Designing a minibinder against a bacterial VOC family protein

The target, a bacterial VOC family protein, has this sequence: MTIEMNRSLPRPPGHHTLTPGFSVPQAAKVISFLQKAFGAEVVERYDGPNTAVFHAELRIGDSVVMLGDSMPDHPAMPASLSLYVDRGAAVDETYARALAAGATSVTEPKNQFYGYRSACVTDVGGNRWTICAVVEQLSKEDIAKRMQDMKP

The binder starts from this sequence: SIKEELLKAVEKYIEEVETKELPTERIIEILEIIKDYLKAYGDPSFSDILQAVEMLIKGLNAPYAKDDPNAKENLLKLLKRIRRRLKQ

Structure prediction before any mutation:
Amino acid sequence: MTIEMNRSLPRPPGHHTLTPGFSVPQAAKVISFLQKAFGAEVVERYDGPNTAVFHAELRIGDSVVMLGDSMPDHPAMPASLSLYVDRGAAVDETYARALAAGATSVTEPKNQFYGYRSACVTDVGGNRWTICAVVEQLSKEDIAKRMQDMKP
Amino acid sequence: SIKEELLKAVEKYIEEVETKELPTERIIEILEIIKDYLKAYGDPSFSDILQAVEMLIKGLNAPYAKDDPNAKENLLKLLKRIRRRLKQ
């Protein structure tokens, strides 16, 4: 068997250069939220006693996220993540599903001056999700002009 | 090879899990051994499994998991996941 040092070997699908992992209180509720709000699919799940979840691996779109219950020696470490959806209307739809699944609104859907439509929620485990889509293709000059027009 | 040694260990532990009653301490011991093999194997396509092993060890060492009814099933599932990945 030859060790390959001169070119990359493939990773499993969904394992990108950064693959998020986070610990949350009541991970079972966060998993249910991710399924309802973001269409997450459980790939692997290892439960502990009662409703505890030692470890879970979920697929959201083309990406995998990993999570489990926080513990005294592995405390809750809330994440702040961006979730890119495929169009502006999907931002509003995903935001509405997130609220229906128990998230708290941080920012309602809005077209930002830099060409994104975005919304922000906090999930039931304390993670912050910025739901966004590109809705305008802007040059640096376009953005700079808009910033000038935003003067008080 | 380390791949062959890992597969041998996995097959051995699958049989042990399927044929014996295992106290939590033995389950943790097996997980620790598997963790060491996965680190020595060093294949990045197993990084997800290595993290799962580490989190199971951490969970089973928590006081509330003393009599975890899922411990044996979780270990078996993990061992079969490793075997399946090695045969790809």

The site is a patch of target strands carrying E44, Y46, F54, H55 and E57, bordered by loops around P12 and H74. The binder faces it with its third and fourth helices and nearby loops. All structures and effects on binding here are computed, not measured. Each mutant is compared with the template, the best design so far, and every replacement is in the binder.

Is a mutant with D to E at position 48, Y to W at 64 and K to N at 77 predicted to bind more strongly or more weakly? Far more weakly. In the template, D48 sits near the target's like-charged E57, Y64 covers target P49, A52 and F54, and K77 hydrogen-bonds to the target's R45 backbone. Asparagine may be too short for that bond, but the mutant cannot be placed reliably, so the cause stays open.

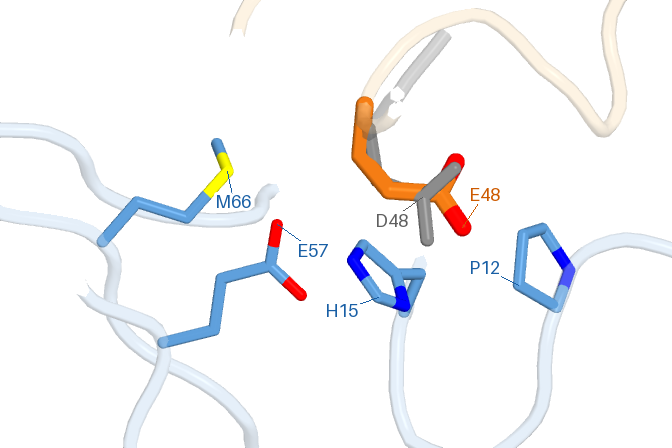
D to E at position 48 near target H15, E57 and M66, with the old side chain gray, the new one orange and target residues blue. Each close-up shows one of several predicted models, with close polar atoms joined by dashes; only those that persist from model to model count as bonds in the text.

What, is the predicted effect on binding of L to F at position 56 with R to N at 81? Decline, and a large one. L56, in the third helix, rests against target Y46. R81, in the fourth, hydrogen-bonds to that tyrosine and forms salt bridges with target E44 and E57. The mutant's position is uncertain, but a short, neutral asparagine could not supply those bridges.

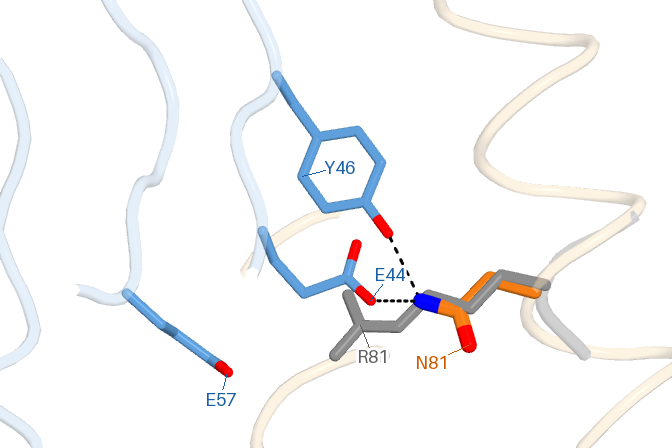
R to N at position 81, with target E44, Y46 and E57.

With M to S at position 55 and K to W at 77, is modelled binding tightened or loosened? Greatly loosened, by the look of it. M55 lies against target H55 and H74, which serine is probably too small to span, and tryptophan lacks the flexible amine that K77 offers the target backbone. Without a dependable pose, either could be responsible.

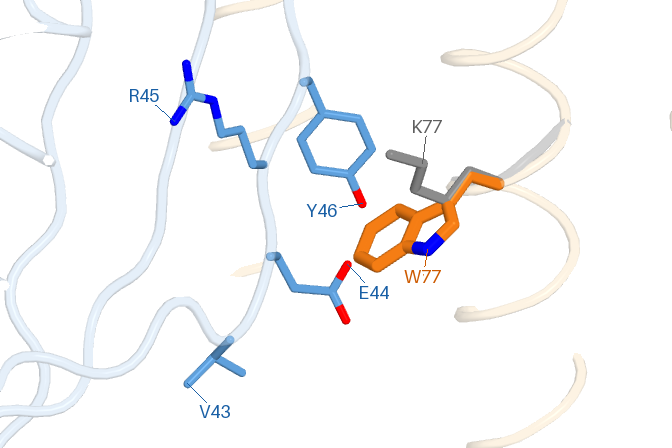
K to W at position 77, laid onto the earlier design's pose beside target E44, R45 and Y46.

Would K to A at position 58, N to Y at 70 and L to S at 78 leave predicted binding unaffected? No, it would drop. The replacements remove side chains that form a salt bridge with target D73, hydrogen-bond to the target's G48 backbone and lean on target Y46, respectively. No trustworthy complex emerges to show which loss matters.

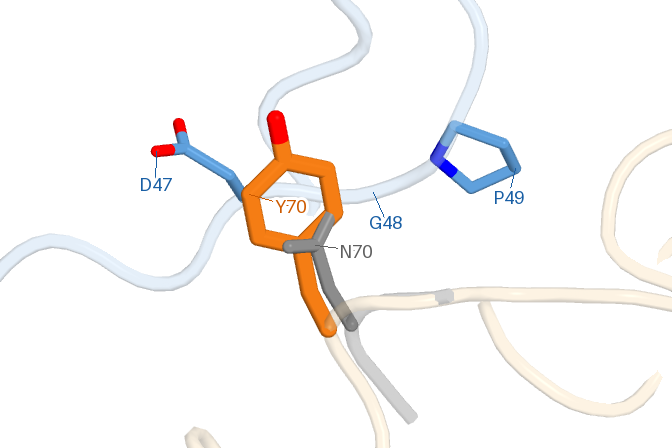
N to Y at position 70, with target D47, G48 and P49.

Would S to G at position 45 with Q to T at 51 be a step backward in predicted binding? No, a step forward. In the loop before the third helix, S45 only grazes target P12, whereas G45 makes a backbone-to-backbone hydrogen bond with target P10, perhaps through glycine's flexibility. In the helix, T51 merely brushes the target M66 that Q51 lay against. This mutant becomes the template, with both replacements.

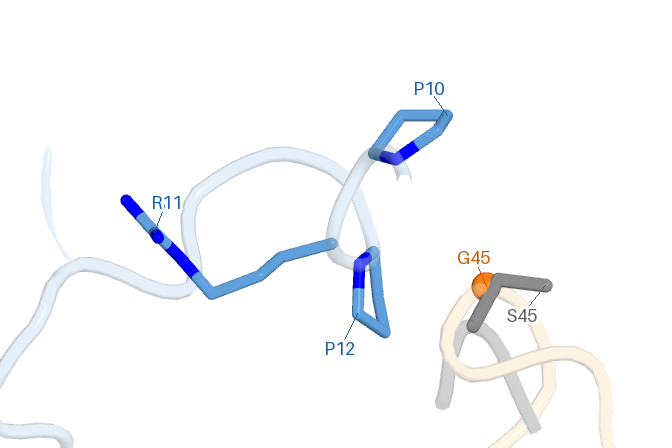
S to G at position 45, with target P10, R11 and P12.

Is the binder expected to bind worse after F to L at position 46, L to I at 56 and N to Y at 70? No, far better. Loop residue L46 meets target L9, where F46 had no lasting contact. I56 keeps target Y46 and adds F54, and Y70 trades a hydrogen bond for contact along target D47 and G48. Binder D43 also settles against target S8 and L9, hydrogen-bonding to the L9 backbone, though a few contacts elsewhere lapse.

Better nonpolar fit and an anchored loop plausibly explain the gain, and Y70, part of an earlier setback, is evidently acceptable in this company. All three replacements enter the template.

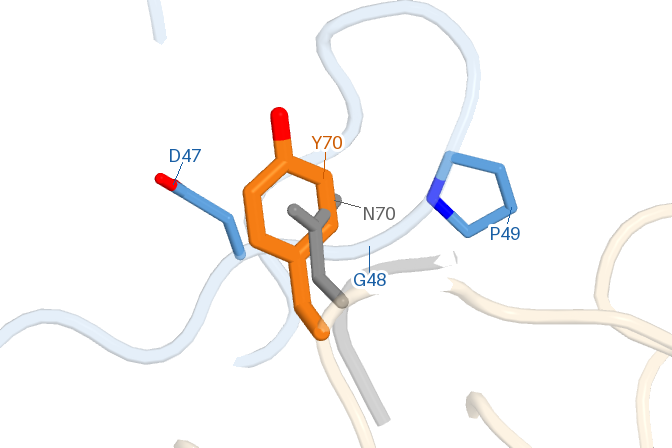
N to Y at position 70, beside target D47, G48 and P49.

Does D to M at position 48, M to L at 55 and L to F at 86 give a stronger or weaker predicted binder? A much weaker one. M48 removes the like-charge pairing with target E57 and reaches target T19 and M66, L55 keeps both histidine contacts, and F86 loses a faint touch on target L9. However, binder D43 lets go of target S8 and L9, which may outweigh the added contacts.

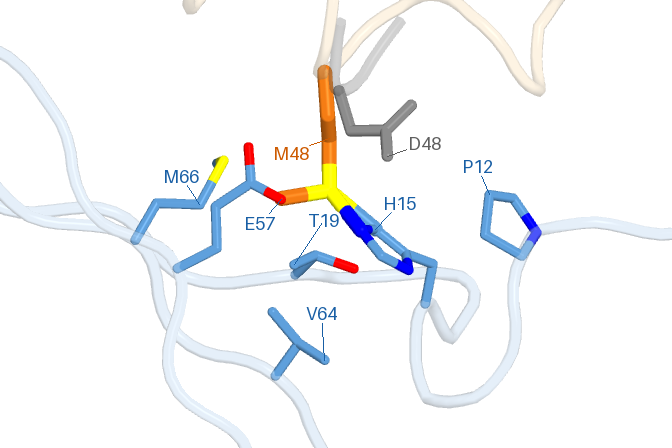
D to M at position 48, with target H15, T19, E57 and M66.

What verdict describes predicted binding after A to I at position 65, P to L at 69 and R to E at 81? Decline, a steep one. A65 and, more lightly, P69 meet target P49 from the loop between the helices. E81 would put a negative charge where arginine paired with target E44 and E57. Repulsion is a reasonable suspect, although the mutant has no reliable placement.

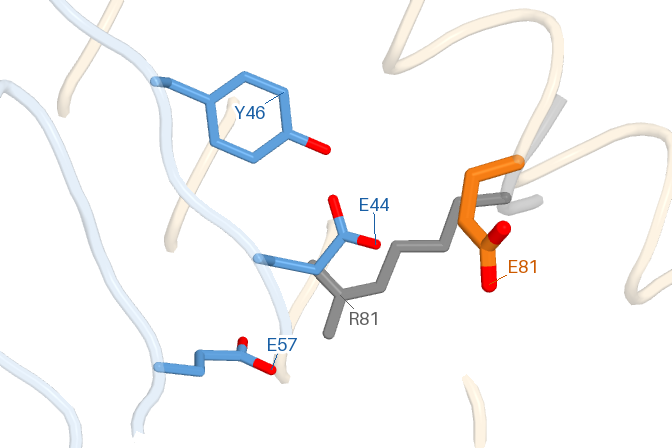
R to E at position 81, with target E44, Y46 and E57.

Do A to I at position 62 and D to N at 68 tighten or loosen binding in the model? They appear to tighten it. Both lie in the loop between the helices. I62 reaches target M71 and P72, where alanine had no stable contact. N68 keeps target P49, adds G48 and hydrogen-bonds to the target's D47 backbone, probably because an amide can donate a bond that aspartate cannot. Binder M55 also gains target M71. Both replacements join the template.

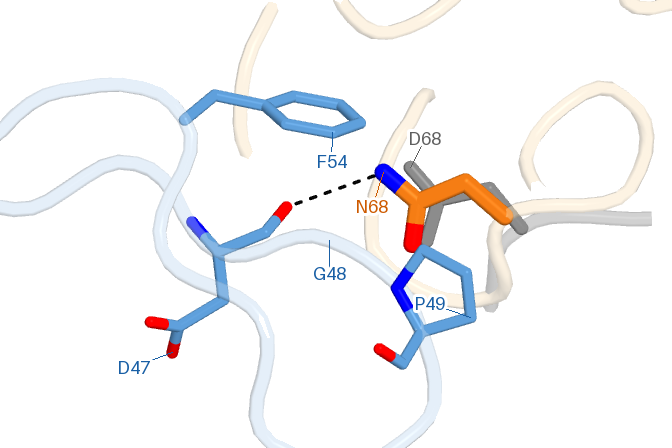
D to N at position 68, with target D47, G48 and P49.

Is it true that D to E at position 43, N to Q at 68 and N to L at 74 would leave predicted binding unchanged? No, it would fall sharply. E43 keeps target S8 but loses L9, Q68 loses steady contact with the target, and L74, in the fourth helix, gains target F54 but cannot bond to the target's D47 backbone. Each gives up a hydrogen bond to target backbone, suggesting that length and polarity both matter.

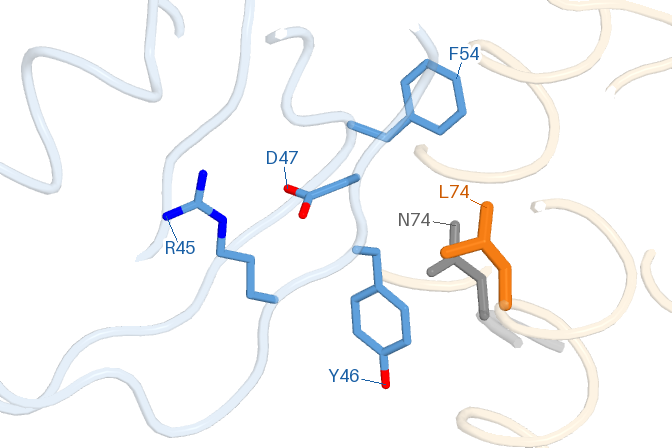
N to L at position 74, with target Y46, D47 and F54.

Would K to E at position 58 with L to I at 78 set predicted binding back? No, it is more like standing still. E58 gives up the salt bridge with target D73 and sits near that like charge, but it meets target M71 and hydrogen-bonds to target H74, which may compensate. I78 contacts target Y46 as leucine does. The template stays.

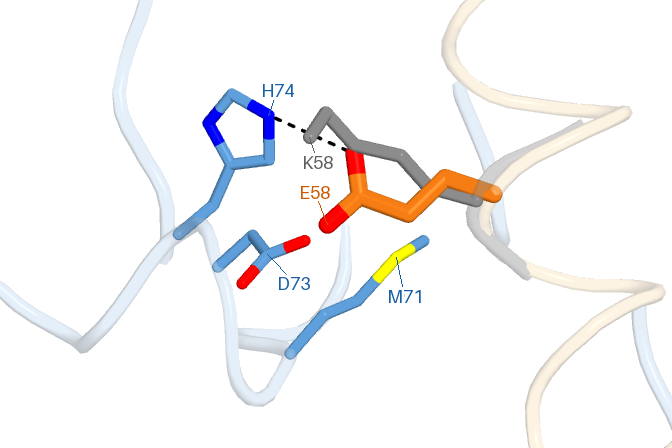
K to E at position 58, with target M71, D73 and H74.

Is the binder predicted to be worse after L to Q at position 46 and R to W at 84? Yes, far worse. Q46 loses target L9, and W84 loses arginine's slight contact with target E44. Binder D43 also detaches, suggesting that a nonpolar residue at 46 helps hold this loop against the target.

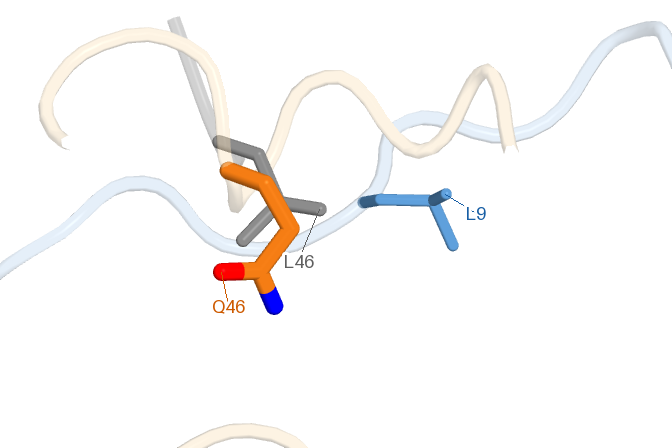
L to Q at position 46, with target L9.

Is predicted binding stronger or weaker with K to E at position 58 and A to Y at 65? Neither, it is about on par. E58 again exchanges the salt bridge for a hydrogen bond to target H74, adding one to the target's D73 backbone. Y65 keeps target P49 and F54 and extends to target A52. There seems to be room for the ring, but the template is retained.

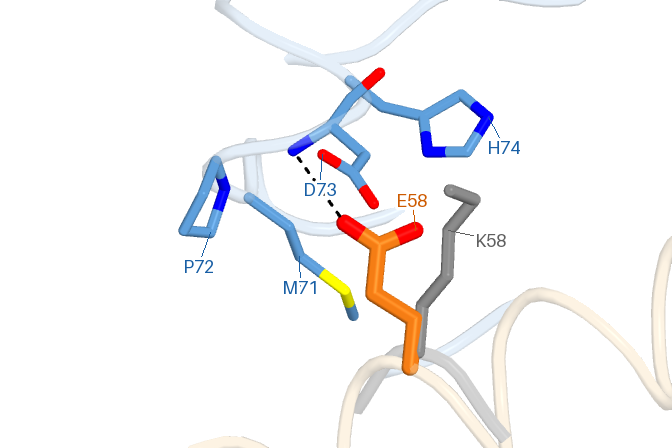
K to E at position 58, with target M71, P72, D73 and H74.

What do G to M at position 45 and G to Y at 59 do to computed binding? Weaken it, and greatly. The glycines touch the target only lightly. M45 lies along target P10 to P12, while Y59, in the third helix, meets target F54 and M71 and hydrogen-bonds to the target's D69 backbone. Yet binder D43 loses its hold, so the added bulk may displace the loop.

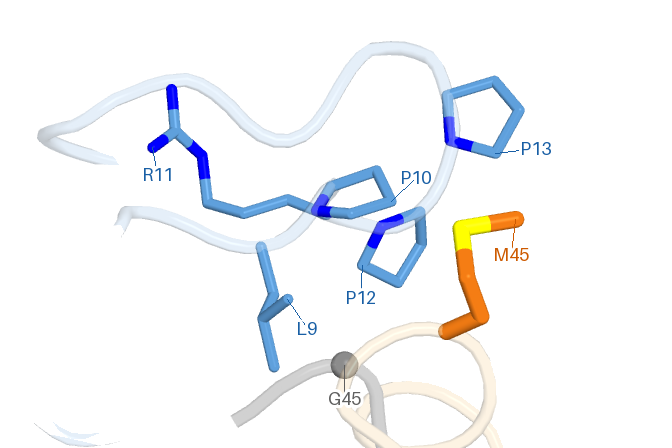
G to M at position 45, with target L9, P10, R11 and P12.

With D to T at position 48 and A to N at 52, is predicted binding tighter or looser? Much looser, it seems. In the template's third helix, D48 lies against target P12 and H15, and A52 against target H55. Asparagine may crowd that spot, but no credible pose is available to check.

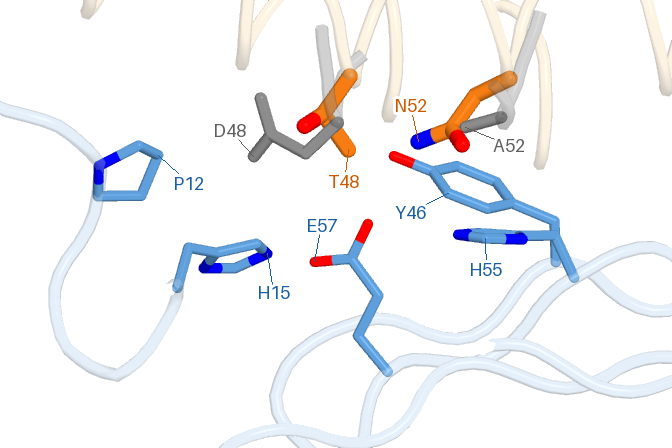
D to T at position 48 and A to N at 52, with target P12, H15, H55 and E57.

Would L to K at position 46 and D to A at 48 leave modelled binding as it is? No, it would drop a long way. K46 loses target L9, and binder D43 comes away too, as it did with glutamine at 46. A48 avoids the like charge of target E57 but loses target P12 and only skims H15.

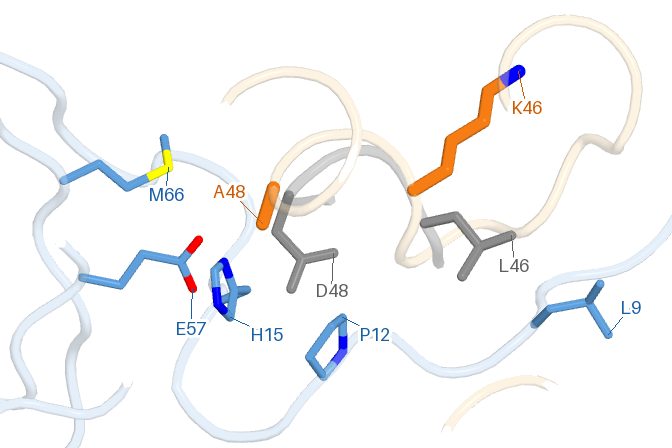
L to K at position 46 and D to A at 48, with target L9, P12, H15 and E57.

Would D to K at position 43, P to S at 44 and A to S at 52 be a predicted step backward? Yes, a large one. K43 loses the contacts with target S8 and L9, binder L46 also leaves L9, and S44 makes only glancing contact where proline had no steady partner. S52 gains hydrogen bonds to target H55 and E57, apparently too little to offset the released loop.

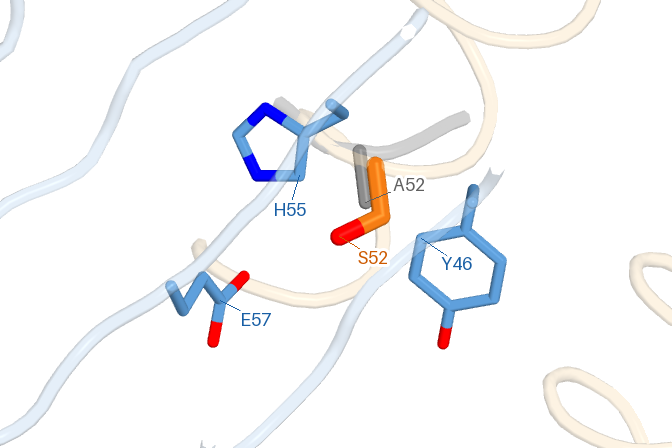
A to S at position 52, with target Y46, H55 and E57.

Is binding expected to be worse after K to E at position 58, Y to E at 64 and L to I at 78? No, about the same. E58 once more bonds to target H74, and I78 stays on target Y46. E64 retains only a trace of tyrosine's contact with target P49, suggesting that this ring is dispensable here. The template is unchanged.

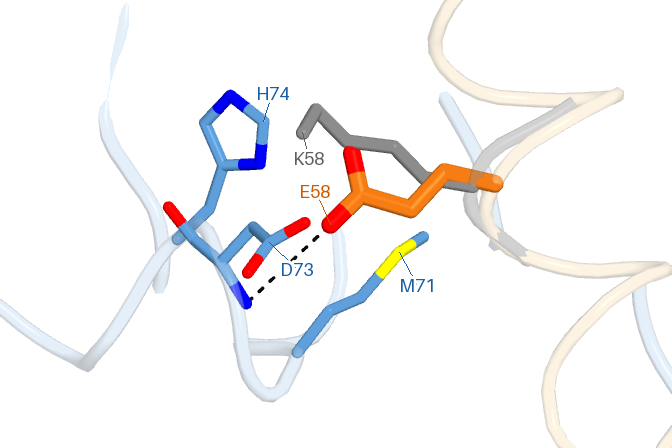
K to E at position 58, beside target M71, D73 and H74.

The best design carries G45, L46, T51, I56, I62, N68 and Y70. It has a confidently modelled interface and is predicted to bind far better than the start.

Its sequence is: SIKEELLKAVEKYIEEVETKELPTERIIEILEIIKDYLKAYGDPGLSDILTAVEMIIKGLNIPYAKDNPYAKENLLKLLKRIRRRLKQ

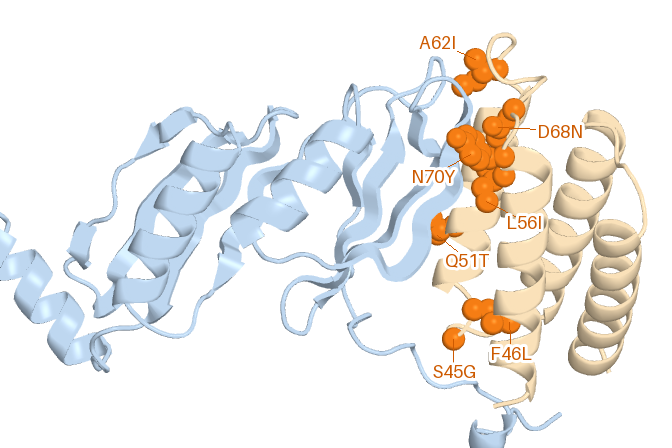
The whole final complex, with the target pale blue, the binder pale orange and side chains that differ from the start as orange spheres.

What does this target want from a binder? Although no replacement is tested alone, the predictions favor nonpolar side chains against target Y46 from binder positions 56 and 78, and against the target's M71 region from M55 and I62. They favor R81 between target E44 and E57, binder N68 and N74 bonding to the target's D47 backbone, and binder K77 to its R45 backbone. At target S8 and L9, they favor a binder loop with D43, a small residue at 45 and leucine at 46.

Positions 58, 64, 65 and 78 tolerate some change. The predictions argue against polar residues at 46, longer side chains at 43 and 68, and losing arginine at 81. Every mutant that replaces D48 fares far worse, despite its like-charged neighbor. Above all, they disfavor adding contacts at the expense of the loop's hold on target L9.